Biochemist: The site on this probable chemoreceptor glutamine deamidase CheD, from an unclassified Nitrospirota bacterium, is mostly β-strand, mixing greasy side chains with histidines and lysines. How does an 84-residue minibinder satisfy both kinds of chemistry?

The target sequence is: MHYTDRPALVITVLGSCLSVTMHDRRLGIAGICHGLLPECEDKRSCPSRCSDGFRYVECSIRQLIRLFDKAGSRRRDIEVKCFGGADMFTRRIEKPGLVSVGRQNITTAEKLLNREGLRIVKQDVGGLGGRKVLFYTHTGEVLLKRLSSAAAPLAGGKDASGKVNHP

The starting binder is: MKTLYEAFKEVAKEYFGEDFDEEEVKKLLAEDDDDDSEFSYIFKNIKLVKLNQGGNTFFIFYPNGPSKEELKKFLEEVSRRFNQ

Computed backbone of the complex, before any changes:
């Protein structure tokens, strides 16, 4: 997760993870988060600074909302965009009634953002391939390139995205 | 396809000449699956950050100097070449 009031270029690559961008043009603030998994199952002892929270779509989105609320942002001034949630391995969805992690991440984000009164103004989610995301924090603009599973590594250190699904 | 390091190096050479630690920047701009970490490097008033968090990697490029407009153009060209 990254939150800033400074002009920046943020670059990331997505597989089944869901990324959410938020931009308030009036306040000149922006943020981006990732979630690998839809939500944390252990809610009995949630510390104020949970180190695992960044793994979860729900926790990550809530943290971004808190940062925007603290800055004095209004819901109608926040542009929200969603990307990712690909189903990278169809072979893992063999049981009837199972939904891919990518699809679960998408559904979790949509429900939470709607409940919080945040409108998703653009999304590019689901499918079978990964995505390169380039986020310009000063304009809220997102550039996106869809990847095939055979695409070259992002930064020269990874093979095609099929190996980046988290355990 | 160009890696992020290759795109950065080409544009940095054109805009500022080549005056950075190539091994350090190449390592910085490479994805890895390390635990939560943050590394940064400063080159010609550009701050490069690699943030590993929650199993995800972010590469963040800040203009860090008085001429923000020239640095924005630099970053736009890096982005264009990386996204080809």
């Amino acid at each position: 997760m990254h939150y800033t009031d400074r002009p920046a270029l943020v670059i990331t690559v997505l597989g089944s993870c869901l990324s959410v961008t938020m931009h308030d043009r009036r306040l000149g603030i922006a943020g981006i988060c990732h979630g690998l998994l839809p939500e944390c199952e252990d809610k009995r002892s949630c510390p104020s600074r949970c180190s695992d929270g960044f793994r979860y779509v729900e926790c990550s989105i809530r943290q971004l909302i808190r940062l925007f609320d603290k800055a004095g942002s209004r819901r109608r001034d926040i542009e929200v965009k969603c990307f990712g949630g690909a189903d990278m391995f169809t072979r893992r969805i063999e049981k009837p009634g199972l939904v891919s992690v990518g699809r679960q991440n998408i559904t979790t984000a949509e429900k939470l953002l709607n409940r919080e009164g945040l409108r998703i103004v653009k999304q590019d989610v689901g499918g079978l391939g990964g995505r390169k995301v380039l986020f310009y924090t000063h304009t809220g603009e997102v550039l996106l390139k869809r990847l095939s599973s055979a695409a070259a590594p992002l930064a020269g250190g990874k093979d095609a995205s099929g190996k980046v699904n988290h355990p | 396809m160009k890696t992020l390091y290759e795109a950065f190096k080409e544009v940095a050479k054109e805009y500022f000449g080549e005056d950075f630690d190539e091994e350090e920047v190449k390592k910085l701009l490479a994805e890895d699956d390390d635990d939560d970490s943050e590394f940064s490097y400063i080159f010609k008033n550009i701050k490069l950050v690699k943030l590993n968090q929650g199993g995800n990697t972010f590469f963040i490029f800040y203009p860090n100097g008085p001429s923000k407009e020239e640095l924005k153009k630099f970053l736009e060209e890096v982005s264009r070449r990386f996204n080809q």

Structural biologist: Every structure and binding outcome here is a computational prediction, not a measurement. Initially, the binder's third strand pairs with the target strand running from Leu9 to Thr12, while its third helix lies against target Leu9, Lys132, Leu134 and Tyr136. Each design modifies the best binder so far and is compared with it.

Biochemist: What happens to predicted binding with p.Leu29Phe/p.Phe61Met?

Structural biologist: It is roughly unchanged, so we keep the starting design. Binder position 29, in the second helix, makes no lasting target contact either way. Strand position 61 hydrogen-bonds to target Leu9 backbone to backbone, which methionine does just as phenylalanine does.

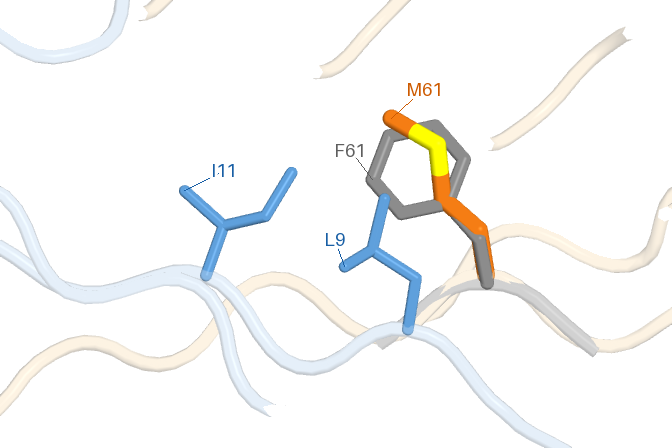
Binder p.Phe61Met beside target Leu9 and Ile11, with the old side chain gray, the new one orange and target residues blue. Throughout, dashed lines are the polar contacts of just the one model drawn; the text counts only contacts that most of the models share.

Biochemist: Does p.Ala30Glu/p.Gln84Lys tend to improve or spoil binding?

Structural biologist: Neither, in the prediction, and the starting design stays. Binder loop position 30 remains without a steady contact. Terminal position 84 keeps its backbone hydrogen bond to target Lys145, which may explain why a new positive charge there is tolerated.

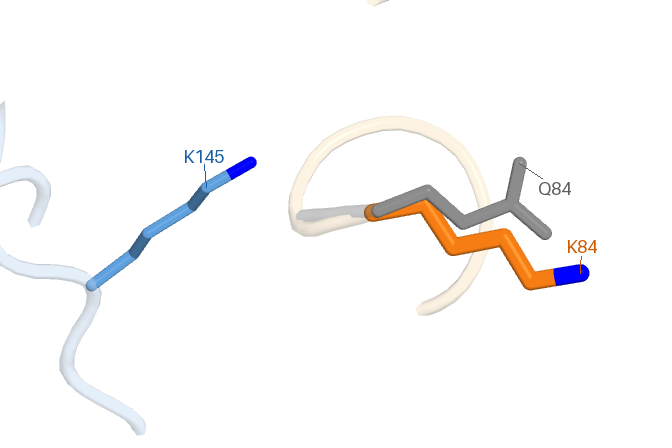
Binder p.Gln84Lys beside target Lys145.

Biochemist: So if I introduce p.Thr3Leu/p.Glu76Asp, does binding go down?

Structural biologist: Yes, it is predicted to drop sharply, with no reliable complex, so both are dropped. Binder Thr3, in a loop, has no steady contact, whereas helical Glu76 rests against target Tyr136. The shorter aspartate may not reach that ring, but either substitution could be responsible.

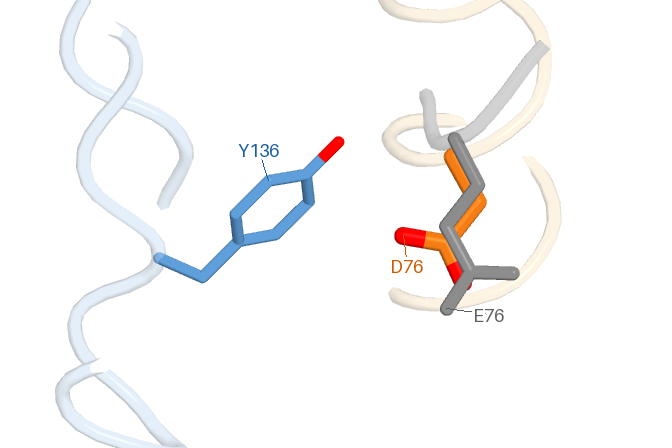
Binder p.Glu76Asp beside target Tyr136.

Biochemist: Is binding better after p.Gly54Tyr/p.Tyr62Phe, or not?

Structural biologist: It is predicted to be far worse, and we discard the pair. Binder loop residue Gly54 grazes target Leu36, Phe54 and Arg55, while strand residue Tyr62 hydrogen-bonds to target His2 and lies against Arg6 and Ala8. Replacing glycine with a bulky ring could crowd or strain the loop, though without a trustworthy pose that is conjecture.

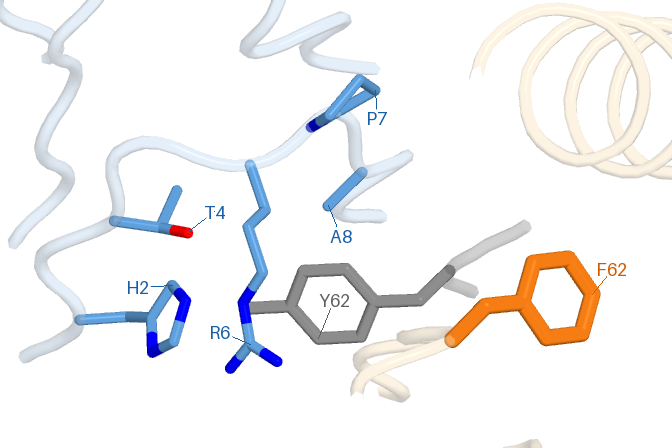
Binder p.Tyr62Phe among target His2, Arg6, Pro7 and Ala8.

Biochemist: What happens with p.Leu51Lys/p.Phe82Tyr?

Structural biologist: Predicted binding improves, making this the best design so far. In the binder's second strand, Leu51 only brushes target Met1, but lysine hydrogen-bonds to that residue's backbone. In the third helix, Tyr82 preserves phenylalanine's packing against target Ile11 and Lys132 and its backbone bond to Lys132. The new polar contact plausibly helps, although the substitutions are not separated.

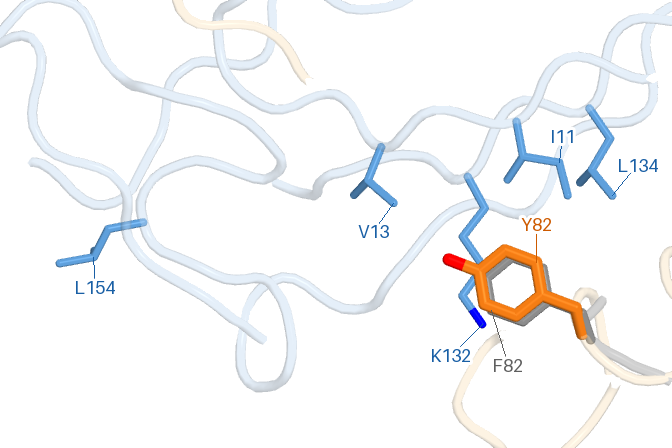
Binder p.Phe82Tyr among target Ile11, Val13, Lys132 and Leu134.

Biochemist: Does p.Glu31Ile/p.Phe59Trp help or hurt?

Structural biologist: It hurts badly in the model, which finds no convincing complex, so neither is kept. Binder loop residue Glu31 only skims target Val13, but Phe59 pairs its backbone with target Ile11. A larger ring might disturb that strand pairing.

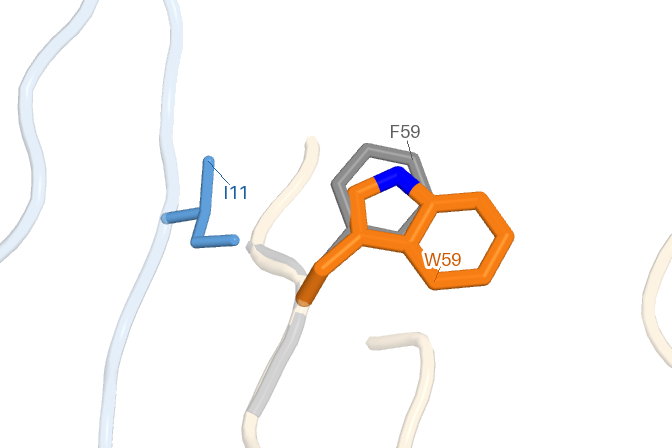
Binder p.Phe59Trp beside target Ile11.

Biochemist: If I introduce p.Met1Arg/p.Ser79Leu, does binding fall?

Structural biologist: Yes, steeply by prediction, leaving no dependable pose, and we set both aside. Binder Met1 sits lightly against target Lys132, Lys145 and Leu147, where arginine could meet like charges. Helical Ser79 hydrogen-bonds to target Tyr136, and leucine has no hydroxyl to offer. Either could matter.

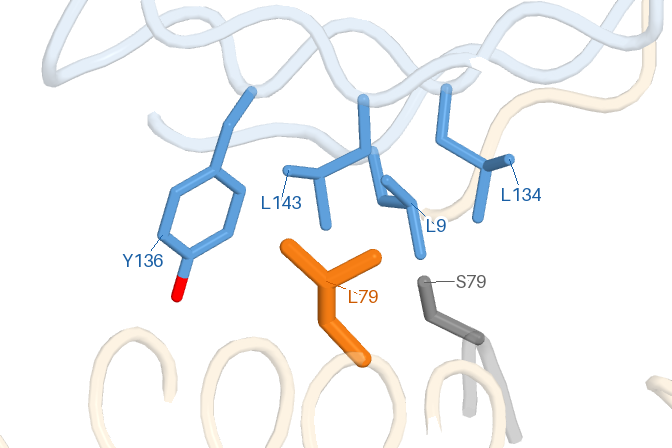
Binder p.Ser79Leu among target Leu9, Leu134, Tyr136 and Leu143.

Biochemist: Is binding better after p.Ser79Glu/p.Tyr82Phe?

Structural biologist: No, it is predicted to be worse, so binder Ser79 and Tyr82 stay. Glu79 gives up the hydrogen bond to target Tyr136 and lies against Leu134 and Leu143, poor company for a carboxylate. Phe82 keeps its hold on target Lys132 but loses Ile11. Both designs that replace Ser79 suffer, suggesting that a small hydroxyl suits this spot.

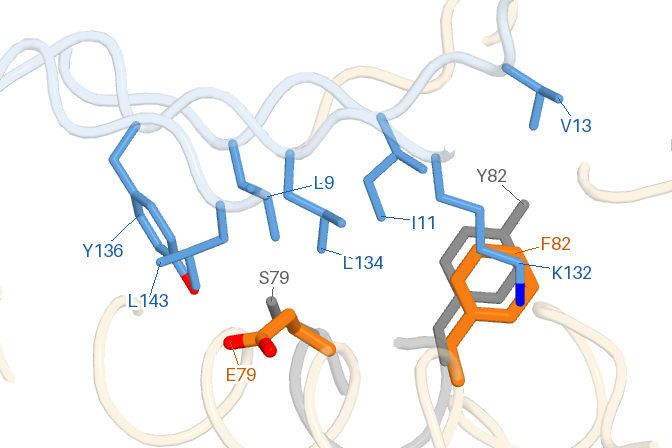
Binder p.Ser79Glu/p.Tyr82Phe among target Ile11, Lys132, Leu134, Tyr136 and Leu143.

Biochemist: What happens if we go with p.Asp34Gln/p.Phe59Tyr?

Structural biologist: Modelled binding weakens, and neither carries forward. Binder loop position 34 loses a faint contact with target Lys158, along with its negative charge. Tyr59 retains the backbone pairing with target Ile11, so the contacts do not clearly explain the decline.

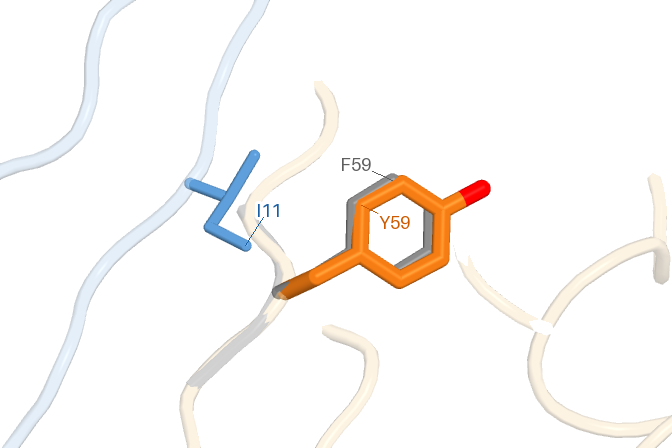
Binder p.Phe59Tyr beside target Ile11.

Biochemist: Does p.Tyr82Arg/p.Asn83Ala tend to improve or spoil binding?

Structural biologist: It is expected to spoil it severely, with no credible complex, so we reject it. At the end of the binder's third helix, Tyr82 covers target Ile11 and Lys132, and Asn83 touches Leu134. Arginine brings positive charge toward a lysine, while alanine offers less surface, and both may cost packing.

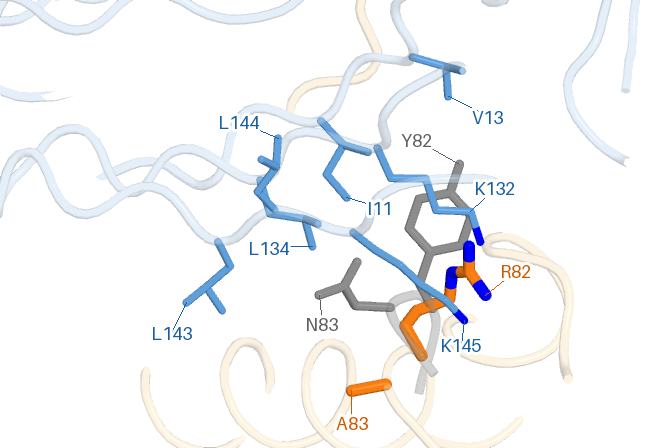
Binder p.Tyr82Arg/p.Asn83Ala, laid onto the earlier design's pose, near target Ile11, Lys132, Leu134 and Lys145.

Biochemist: So with p.Asn83Glu/p.Gln84Trp, does binding go down?

Structural biologist: Yes, predicted binding drops, and the pair is left behind. Binder Trp84 spreads over target Lys132, Leu134, Leu143, Leu144 and Lys145, keeping the backbone bond to Lys145. However, Glu83 leaves target Leu134 and only grazes Lys132, and binder Tyr82 loses its backbone bond to Lys132. The extra packing apparently cannot compensate for a disturbed helix end.

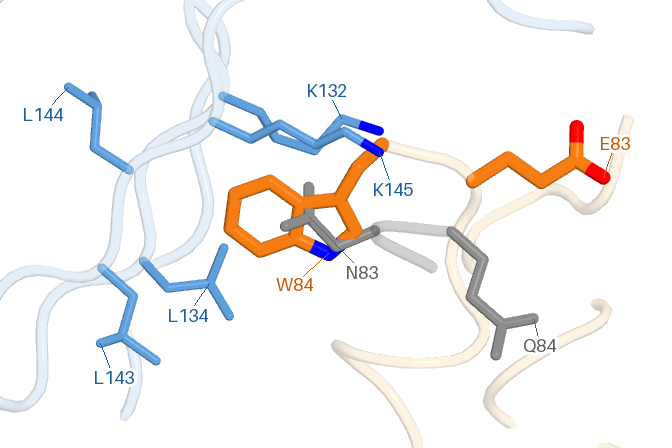
Binder p.Asn83Glu/p.Gln84Trp near target Lys132, Leu134, Leu143 and Lys145, with the old binder laid onto the new pose.

Biochemist: Is binding better after p.Asp32Trp/p.Asn56Phe, or not?

Structural biologist: It is computed to be much worse, with no well-defined pose, so neither stays. Binder loop residue Asp32 has no steady contact, but strand residue Asn56 nestles against target His34 and hydrogen-bonds to it. Phenylalanine cannot make that side-chain bond and may be too large, though the tryptophan could also be at fault.

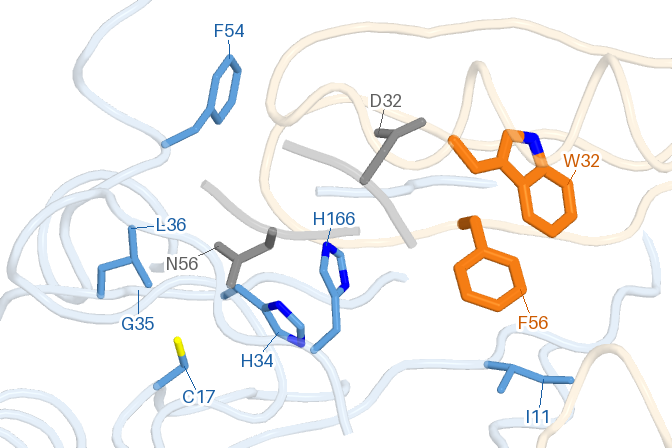
Binder p.Asp32Trp/p.Asn56Phe, laid onto the earlier design's pose, near target Cys17, His34, Leu36 and Phe54.

Biochemist: What happens with p.Phe58Thr/p.Val78Leu?

Structural biologist: Binding is predicted to improve, and this becomes the best design so far. Binder Phe58 lies against target Met1, Thr12, Ile32 and His34; threonine trades that packing for a hydrogen bond to His34, and binder Asn56 gains one to target Thr12. In the helix, Leu78 just reaches target Leu9, where valine has no steady contact. Threonine favors strands and may suit these polar neighbors, but the credit belongs to the pair.

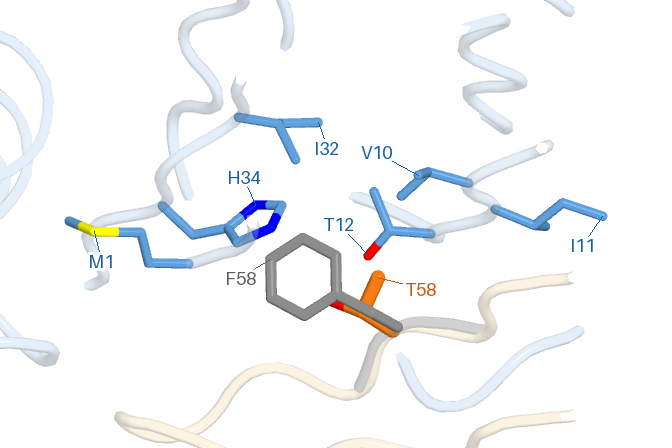
Binder p.Phe58Thr among target Met1, Thr12, Ile32 and His34.

Biochemist: Does p.Leu75Asp/p.Tyr82Phe improve or spoil things?

Structural biologist: It spoils predicted binding drastically, no reliable complex emerges, and we keep neither. Binder Leu75, in the third helix, packs against target Leu9, so aspartate would put a charge on a greasy surface. That is the likelier cause, since binder Phe82 contacts target Ile11 and Lys132 in the starting design, although losing the hydroxyl may contribute.

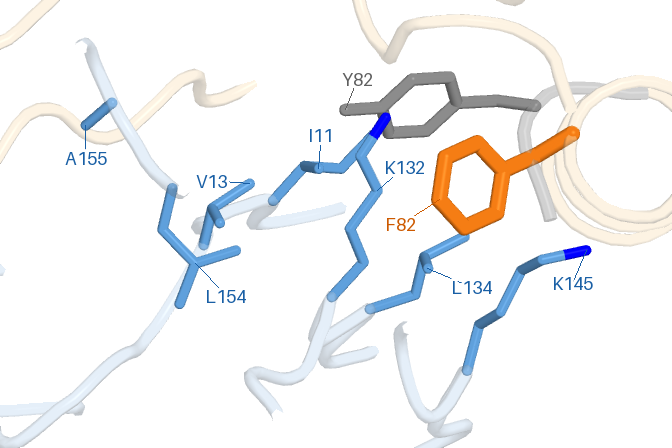
Binder p.Tyr82Phe among target Ile11, Val13, Lys132 and Leu134.

Biochemist: If I introduce p.Lys72Glu/p.Asn83Leu, does binding go down?

Structural biologist: No, it rises greatly in the prediction, giving a new best design so far. Helical position 72 of the binder merely loses a glancing contact with target His138. Where binder Asn83 packs only against target Leu134, leucine engages Lys132, Leu134 and Leu143 and adds a backbone bond to Lys145. Binder Leu75 also gains a backbone bond to target Tyr136. Covering leucines and a lysine's hydrocarbon stem with a nonpolar side chain is a plausible explanation, though the charge reversal could help too.

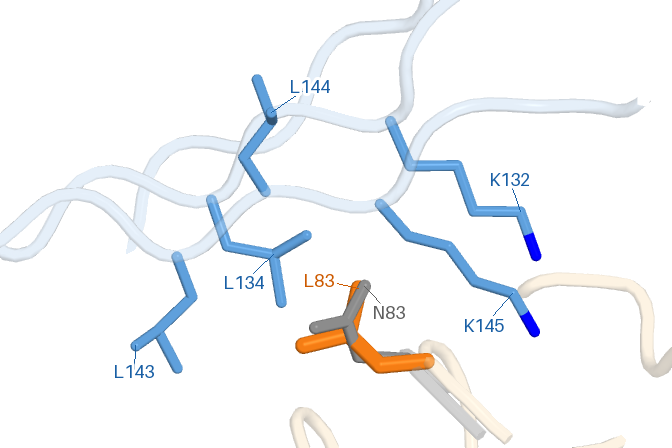
Binder p.Asn83Leu among target Lys132, Leu134, Leu143 and Lys145.

Biochemist: Is binding better after p.Tyr62Glu/p.Leu71Phe?

Structural biologist: Better, yes, as modelled, and both are kept. Binder Glu62 loses tyrosine's hydrogen bond and packing, only brushing target His2, Pro7 and Ala8. Helical Phe71 settles against target Pro7, whereas leucine has no steady contact, and binder Leu75 gains packing on target Tyr136. Aromatic rings stack well on proline, which may outweigh the losses. Tyr62 is evidently dispensable here, pointing suspicion toward p.Gly54Tyr in the earlier design.

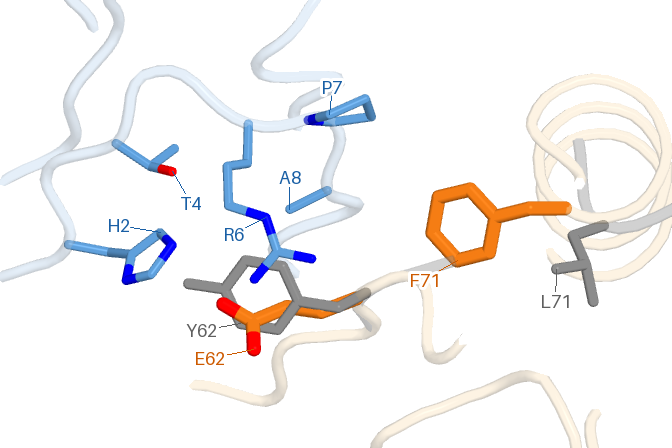
Binder p.Tyr62Glu/p.Leu71Phe near target His2, Arg6, Pro7 and Ala8.

Biochemist: Which design is best overall?

Structural biologist: That last one, with a confidently modelled interface and far better predicted binding than the start. It carries p.Leu51Lys/p.Phe58Thr/p.Tyr62Glu/p.Leu71Phe/p.Lys72Glu/p.Val78Leu/p.Phe82Tyr/p.Asn83Leu.

Its sequence is: MKTLYEAFKEVAKEYFGEDFDEEEVKKLLAEDDDDDSEFSYIFKNIKLVKKNQGGNTTFIFEPNGPSKEEFEKFLEELSRRYLQ

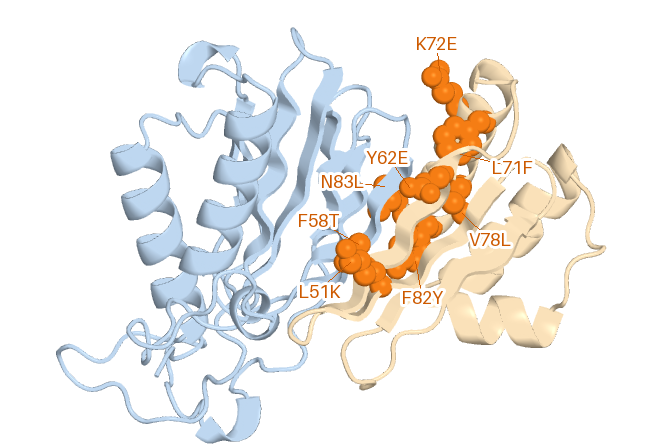
The final complex, with the target pale blue, the binder pale orange and side chains that differ from the start as orange spheres.

Biochemist: So what does this target want from a binder?

Structural biologist: The predictions favor a paired strand backed by a largely nonpolar helix face. Binder Thr57, Phe59 and Phe61 make backbone bonds to target Thr12, Ile11 and Leu9, with Ile60 packing against His2 and Val10. Polar side chains suit the neighboring positions: binder Lys51 and Gln53 bond to the backbone of target Met1, and Asn56 and Thr58 sit near His34.

Along the helix, they favor an aromatic at binder position 71 against target Pro7, leucine at 75 against Leu9 and Tyr136, and serine at 79 bonding to Tyr136. Tyrosine at 82 covers target Ile11 and Lys132, leucine at 83 covers Leu134 and Leu143, and the backbones of 83 and 84 hold Lys145.

They disfavor charge at binder positions 75, 79, 82 and 83, bulky rings at 54 and 56, and enlarging Phe59. Because every substitution comes with a partner, each single-position preference remains an inference.